The target is the UPF0122 protein GX754_09155 from Eubacteriales, or possibly one domain of it: MKNVYEIGLLADFYGQLLTRRQYEIIDMYYNNDYSLGEIAEHLGISRQGVYDNLKRGKNLLIGFEKKMGLVEKHLKREYAVKKIMELISELDARDTNSNNREGYRKIVECLESLKED

The starting binder is a nanobody: EVQLVESGGGVVQPGGSLRLSCAASGFTIRNYNIYWYRQAAGIERELIAAIFSSGITGYVDSVKGRFTISRDNSENTMYLQMNSLRAEDTGLYYCATADLRTRDSGLDYWGQGTLVTVSS

Predicted structure:
Amino acid sequence: MKNVYEIGLLADFYGQLLTRRQYEIIDMYYNNDYSLGEIAEHLGISRQGVYDNLKRGKNLLIGFEKKMGLVEKHLKREYAVKKIMELISELDARDTNSNNREGYRKIVECLESLKED
Amino acid sequence: EVQLVESGGGVVQPGGSLRLSCAASGFTIRNYNIYWYRQAAGIERELIAAIFSSGITGYVDSVKGRFTISRDNSENTMYLQMNSLRAEDTGLYYCATADLRTRDSGLDYWGQGTLVTVSS
């Protein structure tokens, strides 16, 4: 059994599909490093209630990715951009033509704008 | 007031196409993740497609390759192009989004739905 993606990343993509309570607890635990006890105190519920919401929320997030594949699609796009950047760098290192090197620089700038999104 | 209104449903033969619209008012769709759900008789609503504010789209396997979600920010409208329709695509289609003014997740805003019937 393998865990392909971190829960925090899954929550970035699918968190709006969770109940209010599930998302709140997921965010506190995985993104803000609160302990189960701290979350329970903050929300005024039992530790078991926190654990049950974490477990249910985690399973929902994993299920959405199994159905939709948005995280996988995102990571594949990021990997492709990274590989293109590496290939351009190799071409730039070998090419002494100043017009070609200016073209490589412009391509890199375009790829960088995609990563910012 | 936030509203979502679906339109474009109808009766179509298997193999046919329909284009659904989800018109938004009271907010700007460019800043929101928008989702399509469908509900066949006797079944819970199921997520079928999503478009994120970033432009990333996703689809469940049963519609991948046949359905395309898109949006037109100037018209504040999201679309679902449905091609190669099958009998099992029959159902009530909803668009939905979350209320971003609260810190809570969950889909707070839903349209009333538009009916798609695929029949021979």

The site is mostly helical. The binder's CDR1 and CDR3 meet the target around Gln16, Leu17 and Arg20, while CDR2 reaches target Phe13, Leu70 and Lys73. Numbering is sequential along each chain, not by an antibody scheme. All structures and binding outcomes here are computed, not measured. Each candidate is built on and compared with the baseline, the best design so far.

What do Y35Q and S105F do? Binder Tyr35 hydrogen-bonds to target Gln16 and rests against Leu17, while binder Ser105 bonds to the target backbone at Leu18 and Thr19.

Prediction: The modelled interaction gets weaker. No reliable pose emerges, so contacts cannot show which replacement is responsible.

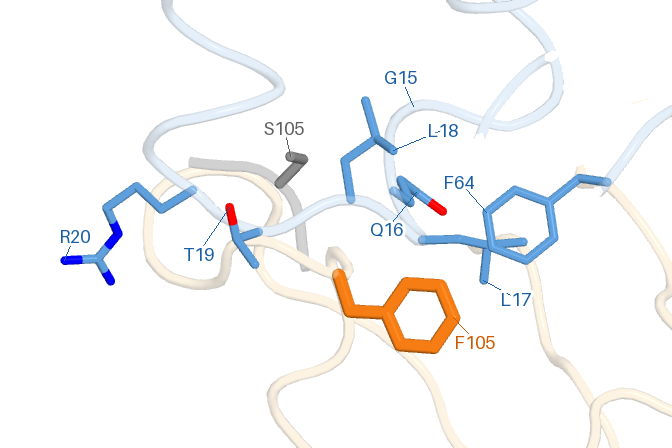
S105F overlaid on the baseline pose near target Leu18, Thr19 and Arg20, with the old side chain gray, the new one orange and target residues blue. Throughout, dashed lines are the polar contacts of just the one model drawn; the discussion ignores those that don't recur across predictions.

How do D104T and S105G fare? In CDR3, Asp104 forms a salt bridge with target Arg20, and Ser105 lies against target Tyr23 besides making its hydrogen bonds.

Prediction: This candidate is predicted to bind better and becomes the baseline. Both Thr104 and the Gly105 backbone hydrogen-bond to target Arg20. Glycine may help the loop settle, though the two effects are not separated here.

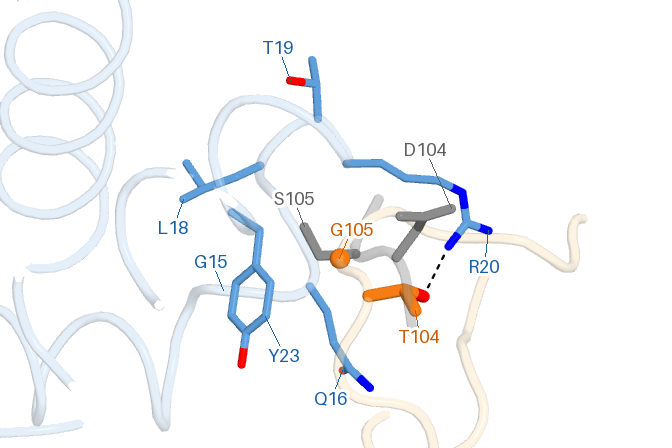
D104T and S105G beside target Arg20 and Tyr23.

What about L100A and T102Y, also in CDR3? Leu100 only grazes target Gln16, and Thr102 has no steady partner.

Prediction: The modelled interface improves, and both replacements carry forward. Each new residue merely brushes target Gln16, but binder Asn33 and the Asp99 backbone gain hydrogen bonds to it, suggesting an indirect effect through loop shape.

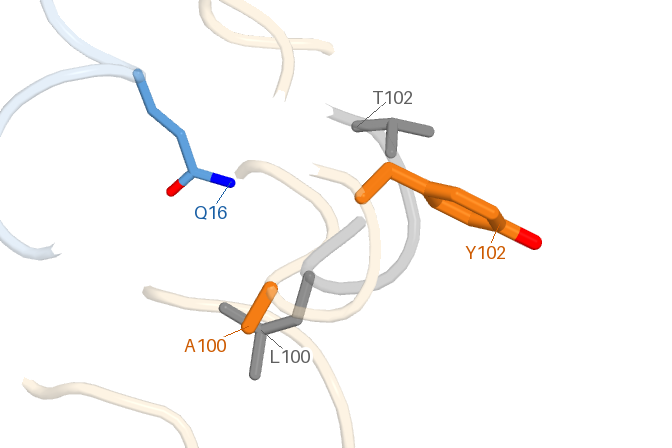
L100A and T102Y near target Gln16.

What follows from A98H and G105S? Binder Ala98 sits against target Gln16, and the backbone of binder Gly105 bonds to target Arg20.

Prediction: The pair is predicted to be harmful. His98 still meets target Gln16 and Ser105 contacts target Tyr23, but binder Asn33 and Asp99 lose their bonds to Gln16. The larger histidine may crowd that network.

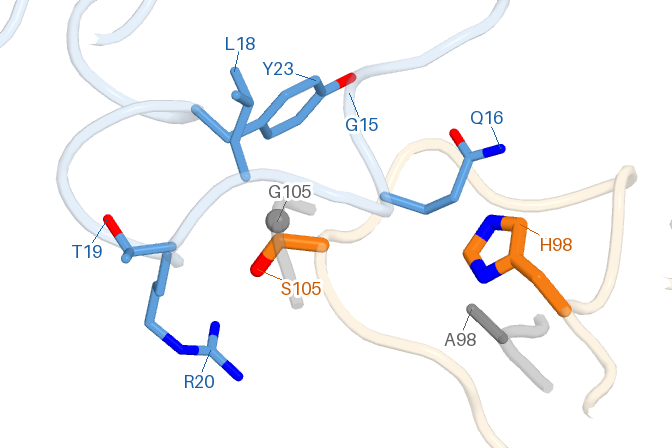
A98H and G105S with target Gln16, Arg20 and Tyr23.

What does G58M do in CDR2, where Gly58 lightly touches target Met68 and Leu70?

Prediction: The candidate is predicted to bind far worse and cannot be placed reliably. Although the neighbors are hydrophobic, there is probably no room for a long side chain.

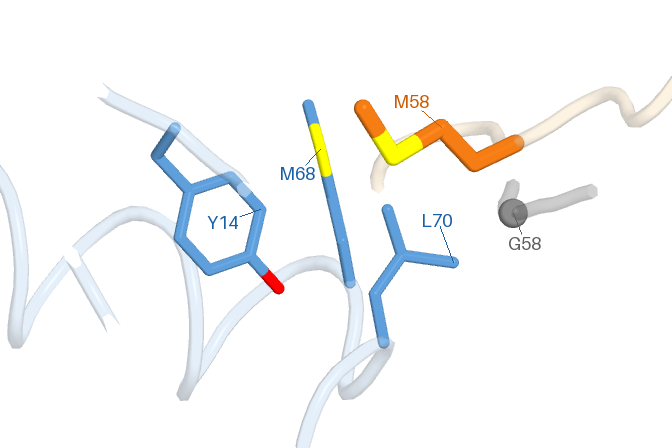
G58M near target Met68 and Leu70.

How does L107N fare? Binder Leu107 makes light contact with target Gln16 and Leu17.

Prediction: The modelled interface deteriorates sharply, leaving no dependable pose. A polar amide may be a poor substitute where leucine supports hydrophobic packing.

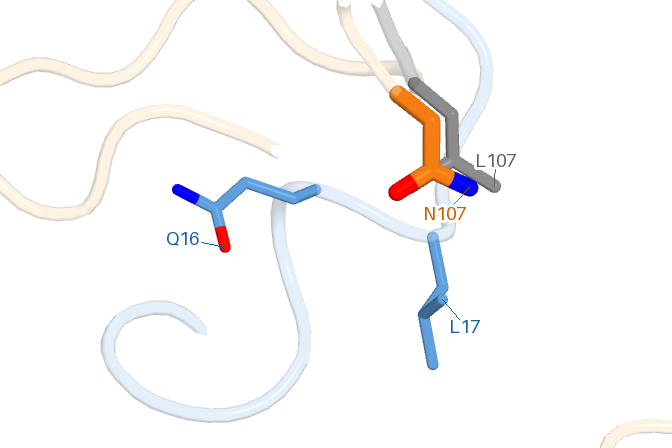
L107N beside target Gln16 and Leu17.

And Y59A with L107T? Binder Tyr59 skims target Lys67 and Met68, much as Leu107 skims target Gln16 and Leu17.

Prediction: The modelled interaction weakens. Ala59 keeps its faint contacts, Thr107 trades target Leu17 for Arg20, and binder Arg103 stops packing against target Tyr23. Reduced hydrophobicity at 107 may contribute.

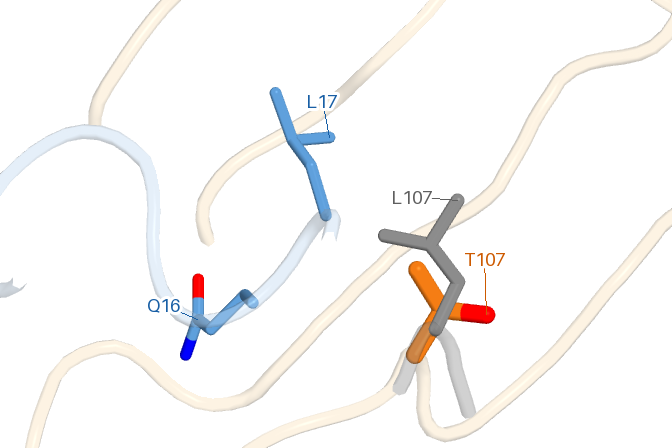
L107T with target Gln16 and Leu17.

What happens with T104D and G106P? In this baseline, binder Thr104 grazes target Gln16, Arg20 and Tyr23, while binder Gly106 bonds backbone to backbone with target Gln16 and Leu18.

Prediction: This combination is predicted to bind worse. Asp104 gains a salt bridge to target Arg20, but binder Asp108 loses its own. Proline, which has no backbone NH, keeps neither of glycine's bonds, a likely cost.

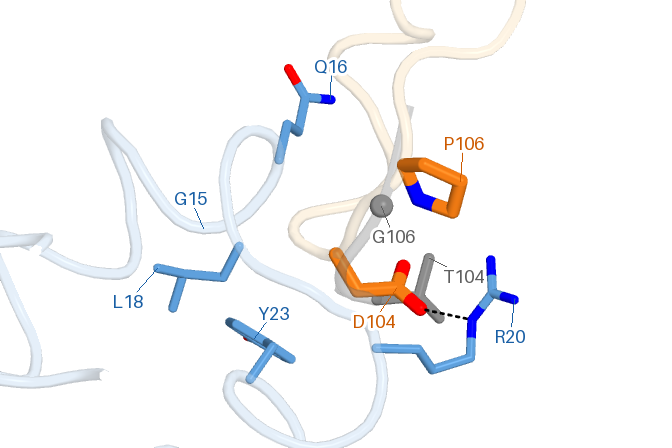
T104D and G106P near target Gln16, Leu18 and Arg20.

What of G105P with L107I? Binder Gly105 bonds to target Arg20, and binder Leu107 lies at the edge of target Gln16 and Leu17.

Prediction: The modelled interface deteriorates. Pro105 leans on target Arg20 and Tyr23, but binder Gly106 loses its bond to target Leu18. Isoleucine keeps leucine's contacts, so a stiffened loop seems the likelier cause.

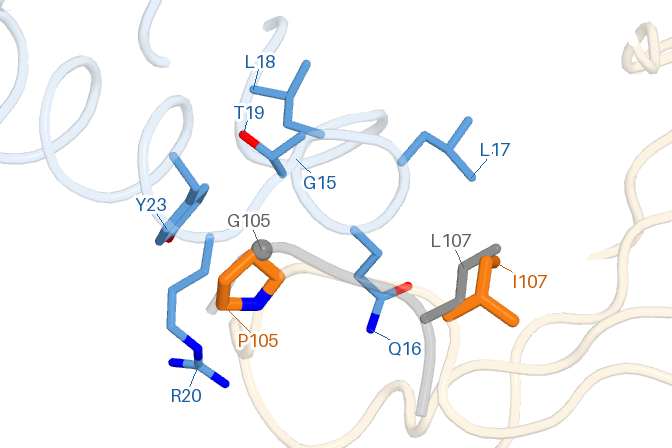
G105P and L107I beside target Leu17, Leu18 and Arg20.

What does N33T do in CDR1, where Asn33 hydrogen-bonds to target Gln16?

Prediction: The replacement is predicted to be harmful. Threonine only brushes the glutamine, perhaps because its short, branched shape fits less well.

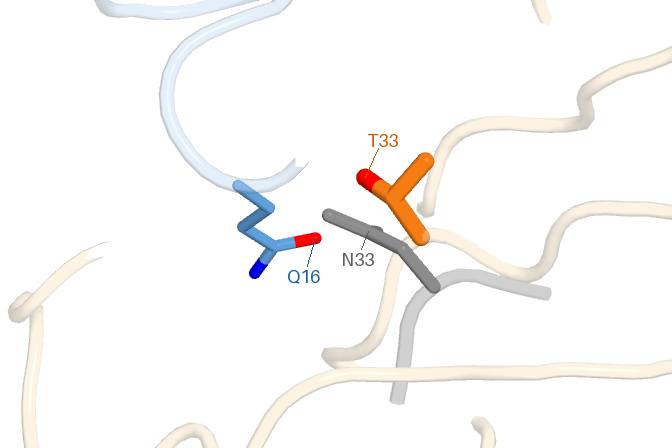
N33T next to target Gln16.

How about S54D with L107I? Binder Ser54 just reaches target Asp117, and binder Leu107 lightly touches target Gln16 and Leu17.

Prediction: The pair is predicted to be harmless, and the baseline stays. Asp54 has no steady contact, while Ile107 forms a backbone bond with target Gln16. Position 107 seems to accept a similar hydrophobic residue.

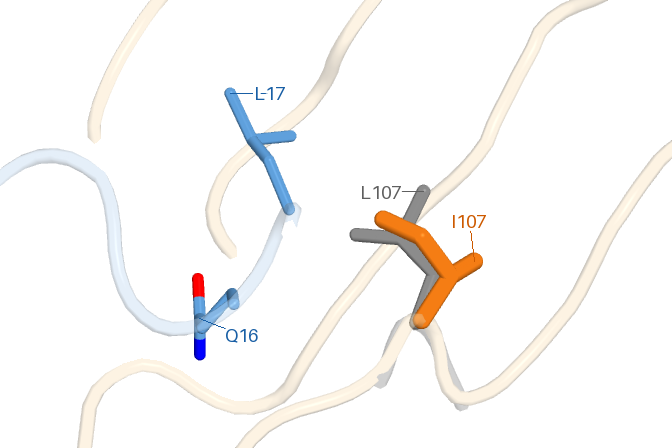
L107I beside target Gln16 and Leu17.

What comes of A98N and T104W? Binder Ala98 rests on target Gln16, and binder Thr104 skims target Gln16, Arg20 and Tyr23.

Prediction: The modelled interaction gets much weaker. Asn98 bonds to the target's Gln16 backbone, and Trp104 lies against target Arg20 and Tyr23. However, binder Tyr35, Phe52 and Gly105 lose existing contacts, so the added bulk may displace the binder.

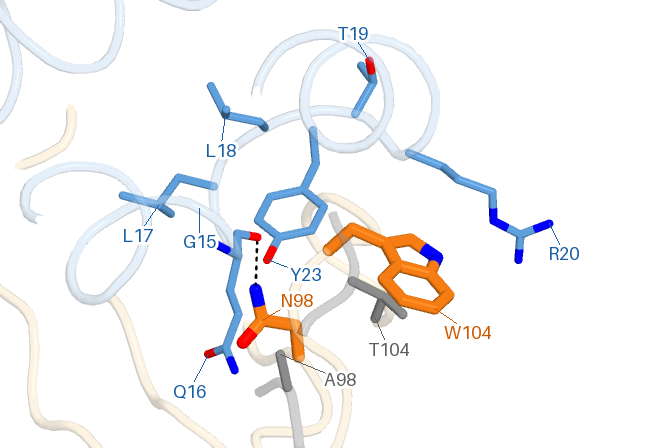
A98N and T104W with target Gln16, Arg20 and Tyr23.

How do N33L and R103H fare? Binder Asn33 bonds to target Gln16, while binder Arg103 forms salt bridges with target Asp12 and Asp27 and a hydrogen bond with Tyr23.

Prediction: The candidate is predicted to bind worse. Leu33 packs against target Phe13 and Gln16, and His103 only grazes target Tyr23. Lost polar contacts at either position could be responsible.

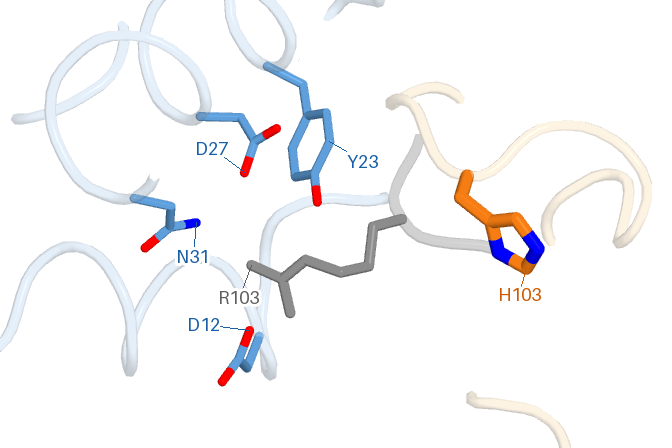
R103H near target Asp12, Tyr23 and Asp27.

What about N33D with Y102V? Both binder positions meet target Gln16, Asn33 through a hydrogen bond and Tyr102 only faintly.

Prediction: The modelled interaction is about unchanged, so neither is kept. Asp33 has no steady contact, but the backbones of binder Val102 and Gly105 bond to target Gln16, possibly compensating.

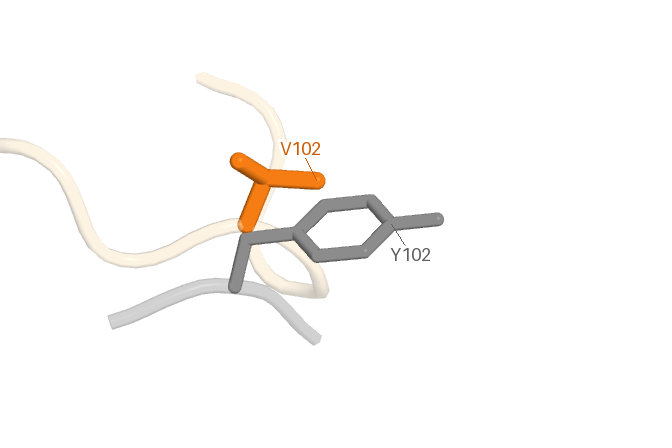
Y102V, with no target residue close enough to draw.

What does F52R do in CDR2, where Phe52 lies against target Phe13 and Leu70?

Prediction: The modelled interaction gets stronger, and Arg52 joins the baseline. It keeps both contacts, adding a hydrogen bond to the target's Phe13 backbone and a salt bridge to target Asp117. Its hydrocarbon stem likely stands in for the ring while its charged tip reaches polar partners.

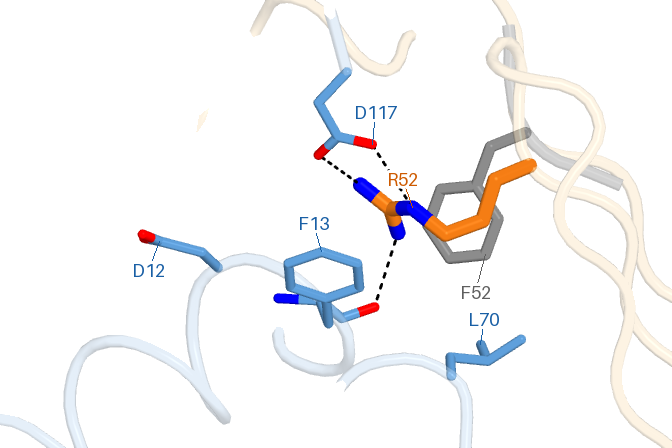
F52R among target Phe13, Leu70 and Asp117.

How does T104R fare? Binder Thr104 now brushes target Gly15, Gln16, Arg20 and Tyr23.

Prediction: It is predicted to be harmless but is not carried forward. Arg104 sits near the like charge of target Arg20, and the contacts do not explain why this is tolerated.

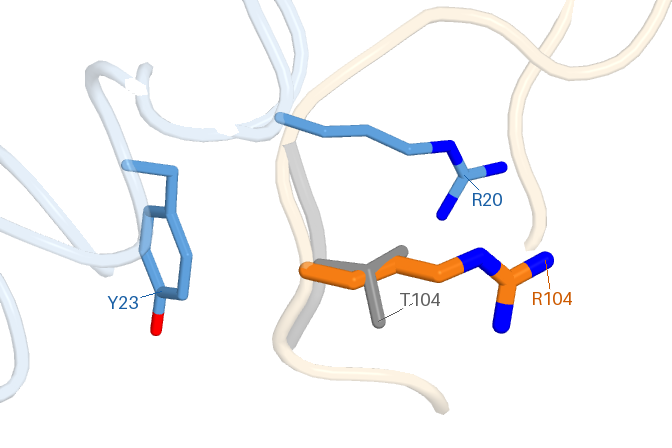
T104R beside target Arg20 and Tyr23.

What follows from I56T and R103K? Binder Ile56 nestles against target Leu70, Lys73, His74 and Arg77, and binder Arg103 pairs with target Asp12.

Prediction: The modelled interface deteriorates. Lys103 preserves the salt bridge, whereas Thr56 bonds to target Arg77 but gives up target Leu70 and His74. That lost packing is a plausible cause, though it is not isolated.

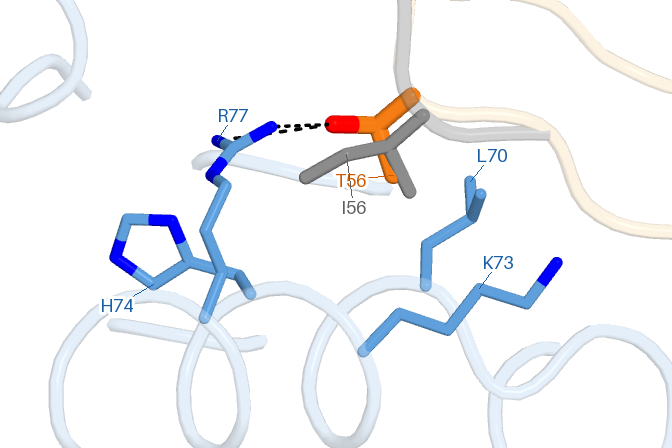
I56T with target Leu70, Lys73, His74 and Arg77.

What do D99E and D108E do? Binder Asp99 bonds through its backbone to target Gln16, and binder Asp108 scarcely reaches target Arg20.

Prediction: The candidate is predicted to bind about as well, and the baseline stands. Glu99 keeps the bond, which needs no particular side chain, and Glu108 has no steady partner.

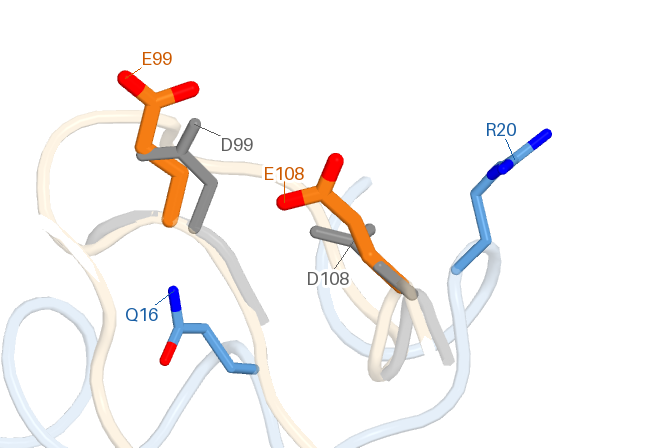
D99E and D108E near target Gln16 and Arg20.

The best design carries F52R, L100A, T102Y, D104T and S105G. It is predicted to bind far better than the start, with moderate confidence in its modelled interface.

Its sequence is: EVQLVESGGGVVQPGGSLRLSCAASGFTIRNYNIYWYRQAAGIERELIAAIRSSGITGYVDSVKGRFTISRDNSENTMYLQMNSLRAEDTGLYYCATADARYRTGGLDYWGQGTLVTVSS

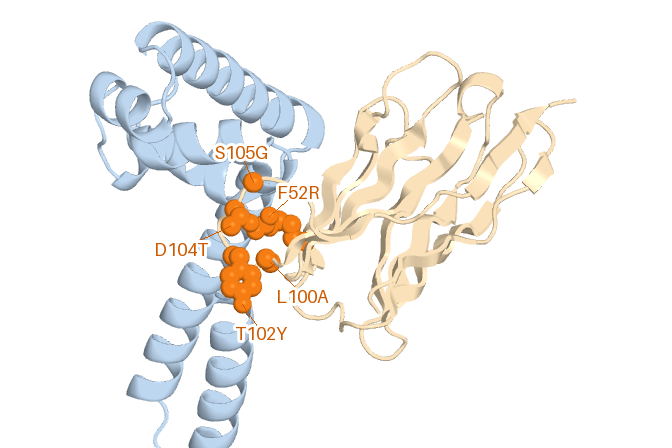
The whole complex, with the target pale blue, the binder pale orange and side chains that differ from the start as orange spheres.

The predictions favor a binder that surrounds target Gln16 with hydrogen bonds, here from binder Asn33, Tyr35 and the backbones of Asp99 and Gly106. Elsewhere in CDR3, they favor a small residue at 98, glycine at 105, a hydrophobic residue at 107 and a positive charge at 103 facing target Asp12, though most of these readings rest on paired replacements. In CDR2, they favor arginine at 52, reaching target Phe13 and Asp117, and probably a hydrophobic side chain at 56 against the target helix.

They argue against bulk at binder positions 58 and 98, polar residues at 107 and proline at 105 or 106. Extra contacts elsewhere do not reliably make up for disturbing the modelled network around target Gln16.